# An antibody Fv against the CRISPR-associated endoribonuclease Cas2

The surface covered by this Fv on Mycobacterium tuberculosis Cas2 was mostly helical, mixing nonpolar side chains with charged ones, and extended onto the following loop and strand. All structures and effects on binding described here came from computation, and none was measured in an experiment.

Target sequence: MPTRSREEYFNLPLKVDESSGTIGKMFVLVIYDISDNRRRASLAKILAGFGYRVQESAFEAMLTKGQLAKLVARIDRFAIDCDNIRIYKIRGVAAVTFYGRGRLVSAEEFVFF

Starting Fv: VH: QVQLVQSGAEVKKPGASVKVSCKAFGYTFTDSYIHWVRQAPGQGLEWVGWININLDVANYAQKFQGRVTMTRDTSISTAYMELSRLRSDDTAVYYCARKRSRRYILDIWGQGTMVTVSS VL: DIQMTQSPSSVSASVGDRVTIACRASESDSKYFNWYQQRPGKAPQLLIYAASSLQSGVPSRFSGSGSGTDFTLTINSLQPEDFATYYCQQFYLDPVTFGGGTKLEIK

The two are predicted to dock like this:
Amino acid sequence: MPTRSREEYFNLPLKVDESSGTIGKMFVLVIYDISDNRRRASLAKILAGFGYRVQESAFEAMLTKGQLAKLVARIDRFAIDCDNIRIYKIRGVAAVTFYGRGRLVSAEEFVFF
Amino acid sequence: QVQLVQSGAEVKKPGASVKVSCKAFGYTFTDSYIHWVRQAPGQGLEWVGWININLDVANYAQKFQGRVTMTRDTSISTAYMELSRLRSDDTAVYYCARKRSRRYILDIWGQGTMVTVSS
Amino acid sequence: DIQMTQSPSSVSASVGDRVTIACRASESDSKYFNWYQQRPGKAPQLLIYAASSLQSGVPSRFSGSGSGTDFTLTINSLQPEDFATYYCQQFYLDPVTFGGGTKLEIK
């Protein structure tokens, strides 16, 4: 079976219409692997200020360039050498295919930072 | 080895724009931020903002918000700062400086670009 | 924004003297507190990072100390090449801010 590219894995086109219902915003995915429970919870609180949890260690957000800059600055200050934190700036009209349940666990809570 | 080389001096009229370049040598440009810092004649250092090179996102000091744009071209390892609607108090030497991720220092500085705004 | 109060604004001293420069930040963390030297006509150069760590190539006559909101740069046995302007810097929060500078003049 052929290996999927990152774009195919996320089911996204290579080109983006940035003004589709959200002017100047980008689709951002943050995934992380942090072994310490307190630090993992702290990162989740930071990310909840920008977007929505979609998996135990994954957040999605629709951000302006300015909002993404703030997110990057917060993560850069938070991270230590043993962390694995990845930020994906995803271009294009995102088409997400979902399997199973839990994708729509909507414990939405916005906390001002 | 590792260095930042900036474009030459500029003389501008009030109301014009200026675009200063900062070319990086000897390191992986995309793994860094470029900060811009200016210094008016006889004055101290004033932070203008930064750009994260890989993500192409920037943060500006509030004083410059709406007048400054920071960009980069990774194919030629060059960062840019454009300042619009220039006024005489924008006369300064403009420096670019490197910040590496998770290191909170400006460890490599460009030589500076004098921008003179005069009527 | 974090306010940086640097003192004195200038100091005149002789070769061999000990000079101390102070900087107070309205809010800070020593991990993000730095000192820069700027020689006339040159770009700033990093001297001290994380309040007390010497950057590579910096002579041992330079030292930094401090915690909380109060920081100092000390130059022991001042040399002729040390005439310059010195800036403290906080990198704790954006916007990044510098002290007003201390011009060191050698007698």

Binder residues carry H: or L: for the heavy or light chain and are numbered sequentially along each chain; residues without a prefix belong to Cas2. Each variant was built on, and compared with, the template, meaning the best design up to that point.

## The heavy chain around D76

H:A58G/H:K99Y/L:Y32W was predicted to weaken binding and was dropped. In CDR-H3, H:K99 had formed a salt bridge with D76, whereas the tyrosine lay against D76 and offered an uncharged hydrogen bond. H:G58 grazed A69 as the alanine had, and L:W32 lost the tyrosine's faint contact with R77. The missing charge pair was a plausible cause, though this variant did not isolate it.

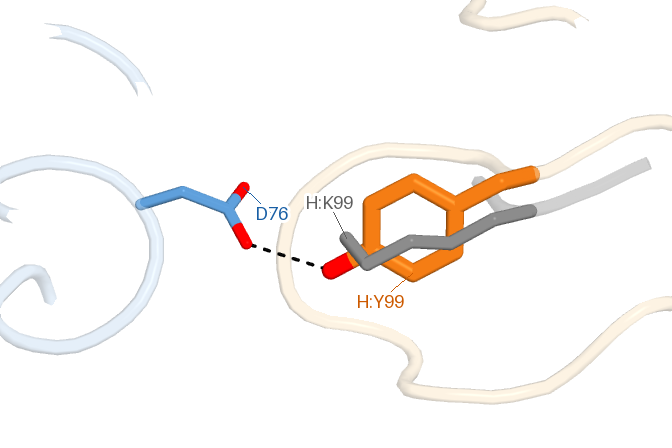
H:K99Y beside D76, with the old side chain in gray, the new one in orange and the target in blue. These views use one predicted model apiece and draw its polar contacts as dashes; only those that persist from model to model count as bonds in the text.

With H:R102G/L:P95L, the modelled interaction got weaker, so the template stayed. The CDR-H3 arginine had rested against D76 and A79 and paired with D81 in the target's loop. Glycine kept only the backbone hydrogen bond to D76. Neither residue at L:95 made steady contact with Cas2, which suggested that losing the arginine mattered more.

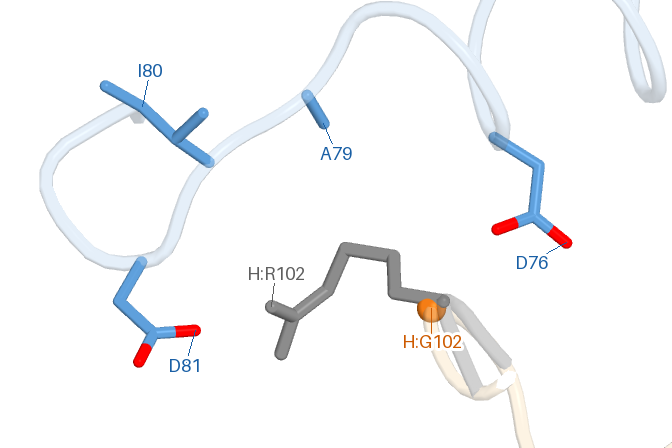
H:R102G with target residues D76, A79, I80 and D81.

H:Y33F/H:N52L/L:S53N was predicted to be neutral and was not kept. H:F33 in CDR-H1 stayed against D76 and also reached V72, where H:L52 in CDR-H2 sat more closely than the asparagine had. L:53 remained off the interface. The added nonpolar contact may have been offset by losses elsewhere, including the salt bridge from H:D56 to K65.

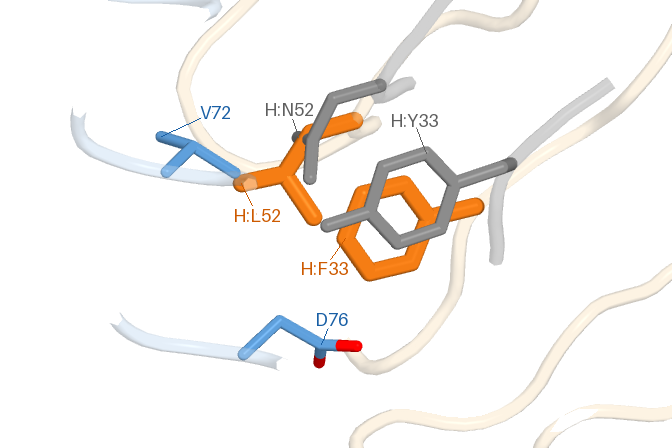
H:Y33F/H:N52L with V72 and D76 of the target.

H:S101E/H:Y104F ranked better and became the template. H:Y104 in CDR-H3 had hydrogen-bonded to D76 and to the backbone of D76 and R77. Phenylalanine gave up those bonds but kept its ring against both residues, while H:Y33 gained a hydrogen bond to D76. H:E101, like the serine, only brushed D76. The hydroxyl at H:104 therefore seemed dispensable, although neither mutation could be credited alone.

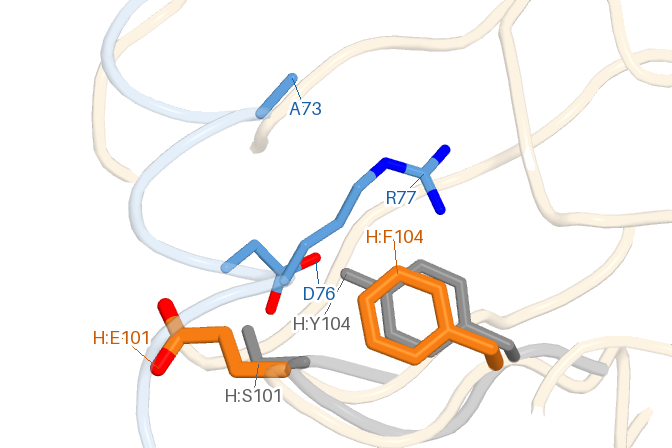
H:S101E/H:Y104F near target residues A73, D76 and R77.

## CDR-H2 and CDR-H3 along the helix and strand

H:V57Y ranked about level with the template, which was retained. The valine in CDR-H2 had nestled against K65, L68 and A69, and the larger tyrosine covered K65, G66 and A69. H:L55 picked up L68 and A69, but H:W50 lost A69 and H:Y33 lost D76. The extra bulk appeared to redistribute contacts without a net gain.

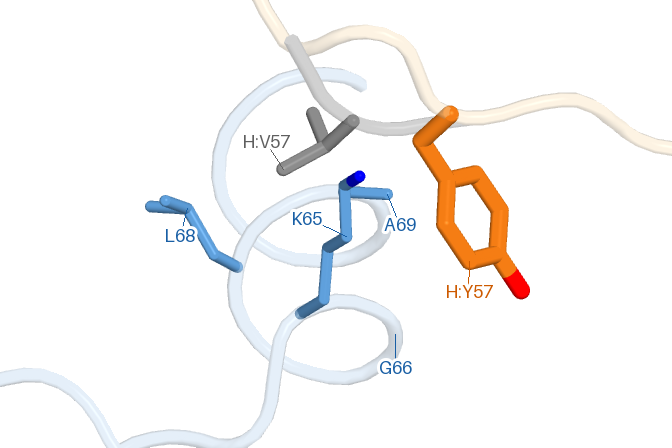
H:V57Y with target residues K65, G66, L68 and A69.

H:L55F/H:R102P/H:F104V was predicted to be strongly deleterious and was discarded. H:F55 kept the leucine's contacts with V72 and K89 and added L68 and I87. In CDR-H3, however, proline lost the salt bridge to D81 and the backbone hydrogen bond to D76, and valine made no lasting contact where the ring had covered D76 and R77. These losses probably outweighed anything gained at H:55.

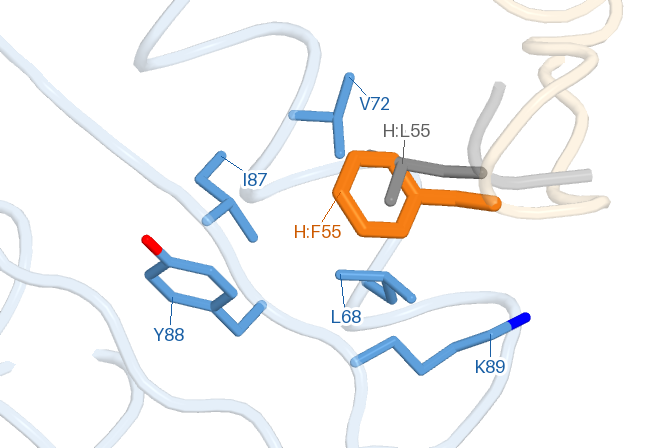
H:L55F among target residues L68, V72, I87, Y88 and K89.

H:W50V/H:L55Y/H:F104T ranked far worse and was also set aside. In the template, H:W50 had lain against A69, H:L55 against V72 and K89, and H:F104 against D76 and R77. The variant could not be placed reliably on Cas2, so its contacts were unknown. Shrinking two aromatic side chains at once may have removed too much contact surface.

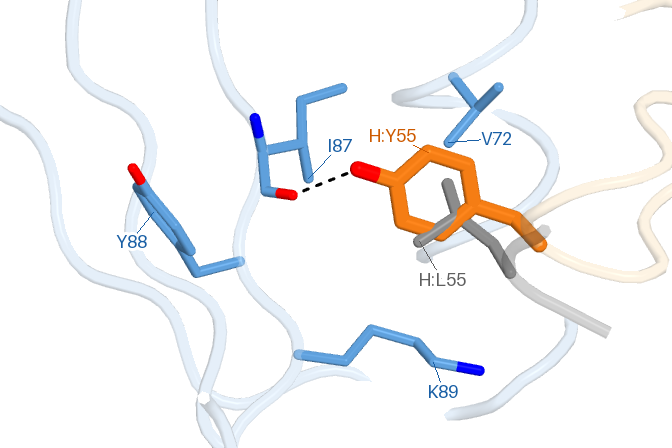
H:L55Y with target residues V72, I87, Y88 and K89.

The single mutation H:K99H made the modelled interaction much weaker, and lysine stayed. The salt bridge to D76 became a hydrogen bond, while CDR-H2 lost contacts with K65, V72 and K89. Histidine is shorter than lysine and mostly uncharged at neutral pH. Together with the earlier tyrosine, this suggested that D76 needed a positive partner here.

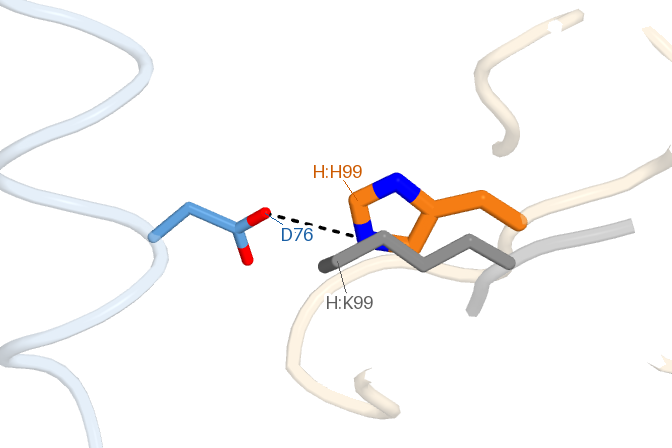
H:K99H next to the target's D76.

## The light chain and neighboring heavy loops around R77

H:I105R/L:Y32R left predicted binding about the same and was not adopted. In CDR-L1, L:R32 hydrogen-bonded to the backbone of R77, a residue the tyrosine had only skimmed. H:105 had no stable contact before or after. L:D94 gained a salt bridge to R77 while L:F91 lost its backbone hydrogen bond there, so gains and losses may have cancelled.

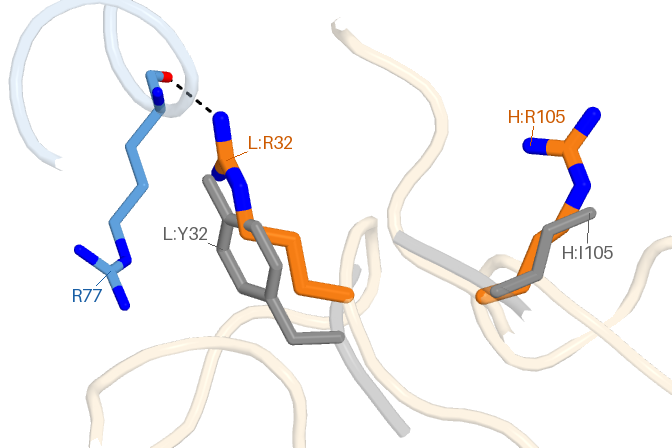
H:I105R/L:Y32R with the target's R77.

H:F104L was predicted to be deleterious, leaving the template unchanged. Leucine hardly reached D76 and R77, against which the phenylalanine had rested, and H:Y33 also lost its hold on D76. New contacts from CDR-L1 to R77 evidently did not compensate. A broad, flat ring seemed to suit this end of the helix better than a branched side chain.

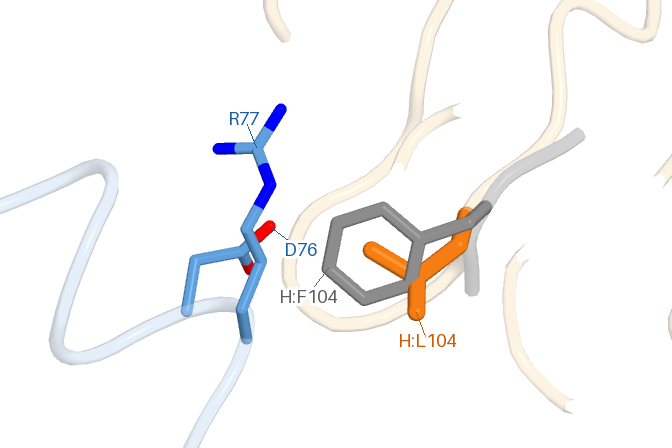
H:F104L beside target residues D76 and R77.

H:Y33F/H:E101L/L:Y92D was predicted to strengthen binding and was carried forward. H:F33 stayed against V72 and D76 without the tyrosine's hydrogen bond. H:L101 remained marginal to D76, and L:D92 in CDR-L3 preserved the backbone hydrogen bond to R77. These contacts did not explain the gain. Electrostatics may have contributed, since an acid was removed near D76 and another added near R77.

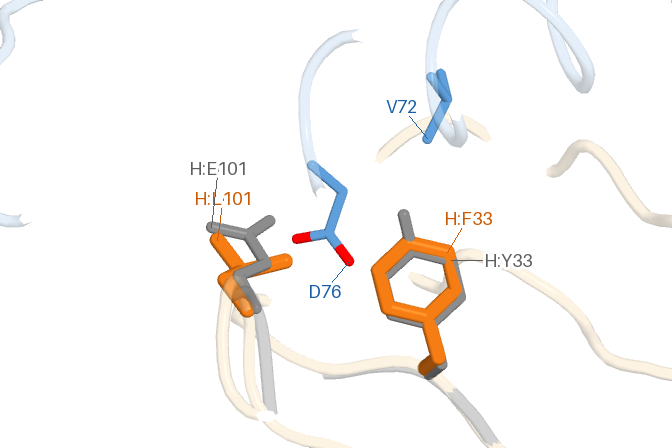
H:Y33F/H:E101L with target residues V72 and D76.

For L:L93D the prediction was neutral, and leucine was kept. Either side chain sat at the fringe of R77, and the aspartate formed no salt bridge with it. Some contacts elsewhere lapsed, including that between H:R103 and D81, without an evident cost.

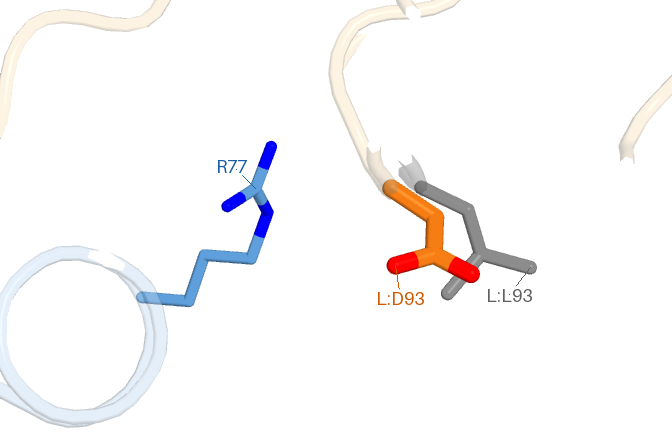
L:L93D near the target's R77.

L:Y32R, now on its own, ranked slightly better and entered the template. Where tyrosine had made only glancing contact, arginine lay along R77 and hydrogen-bonded to its backbone. This also brought like charges together, which may have limited the benefit. The earlier neutral variant had included H:I105R and lacked the nearby acid L:D92, and either difference could have mattered.

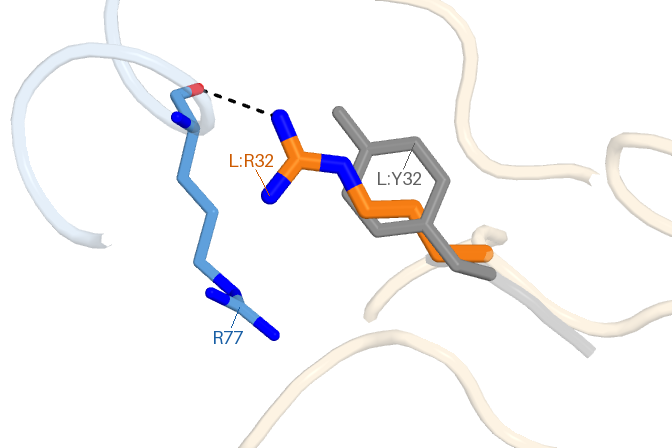
L:Y32R alongside the target's R77.

With H:F33Y/H:F104L/L:R32F, binding was predicted to weaken greatly, and the template stood. H:Y33 retained contact with V72 and D76, but H:L104 reached only R77, and L:F32 lost the arginine's hold on that residue. The salt bridge from H:R103 to D81 also disappeared. H:F104L had already ranked worse alone, so it probably contributed.

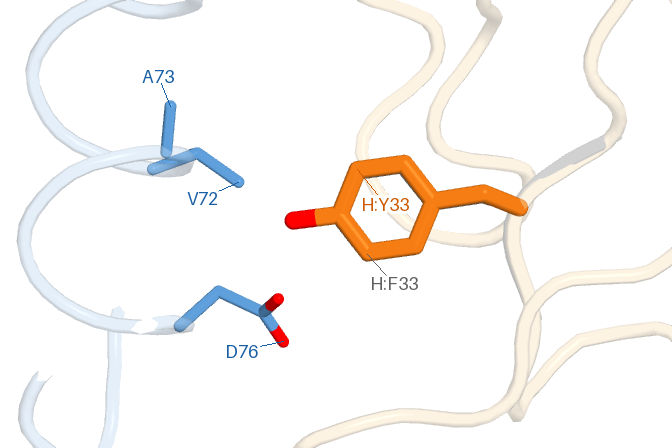
H:F33Y with target residues V72, A73 and D76.

## The whole interface

The best design carried H:Y33F/H:S101L/H:Y104F/L:Y32R/L:Y92D. It ranked far better than the starting Fv, and its interface was predicted with moderate confidence.

Final Fv: VH: QVQLVQSGAEVKKPGASVKVSCKAFGYTFTDSFIHWVRQAPGQGLEWVGWININLDVANYAQKFQGRVTMTRDTSISTAYMELSRLRSDDTAVYYCARKRLRRFILDIWGQGTMVTVSS VL: DIQMTQSPSSVSASVGDRVTIACRASESDSKRFNWYQQRPGKAPQLLIYAASSLQSGVPSRFSGSGSGTDFTLTINSLQPEDFATYYCQQFDLDPVTFGGGTKLEIK

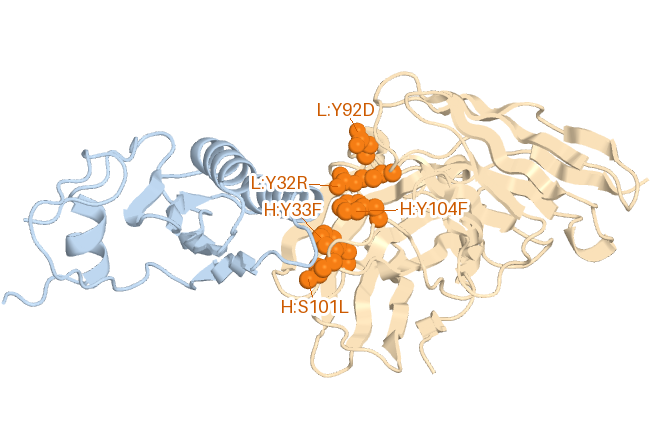
The final complex, with Cas2 in pale blue, the Fv in pale orange and side chains that differ from the start as orange spheres.

The predictions favored an interface centered on D76 and R77, with lysine at H:99 pairing with D76, phenylalanine at H:104 covering both residues, and arginine at H:102 reaching D81. Around R77, they favored backbone hydrogen bonds from CDR-L3 and, slightly, arginine at L:32. Phenylalanine at H:33, leucine at H:101 and aspartate at L:92 were favored as a set.

CDR-H2 covered the nonpolar patch of L68, A69, V72 and I87, and no variant with added bulk there ranked better. The changes to avoid, on these predictions, were loss of the positive charge at H:99, a smaller nonaromatic residue at H:104 and, less certainly because it was never tried alone, removal of the arginine at H:102.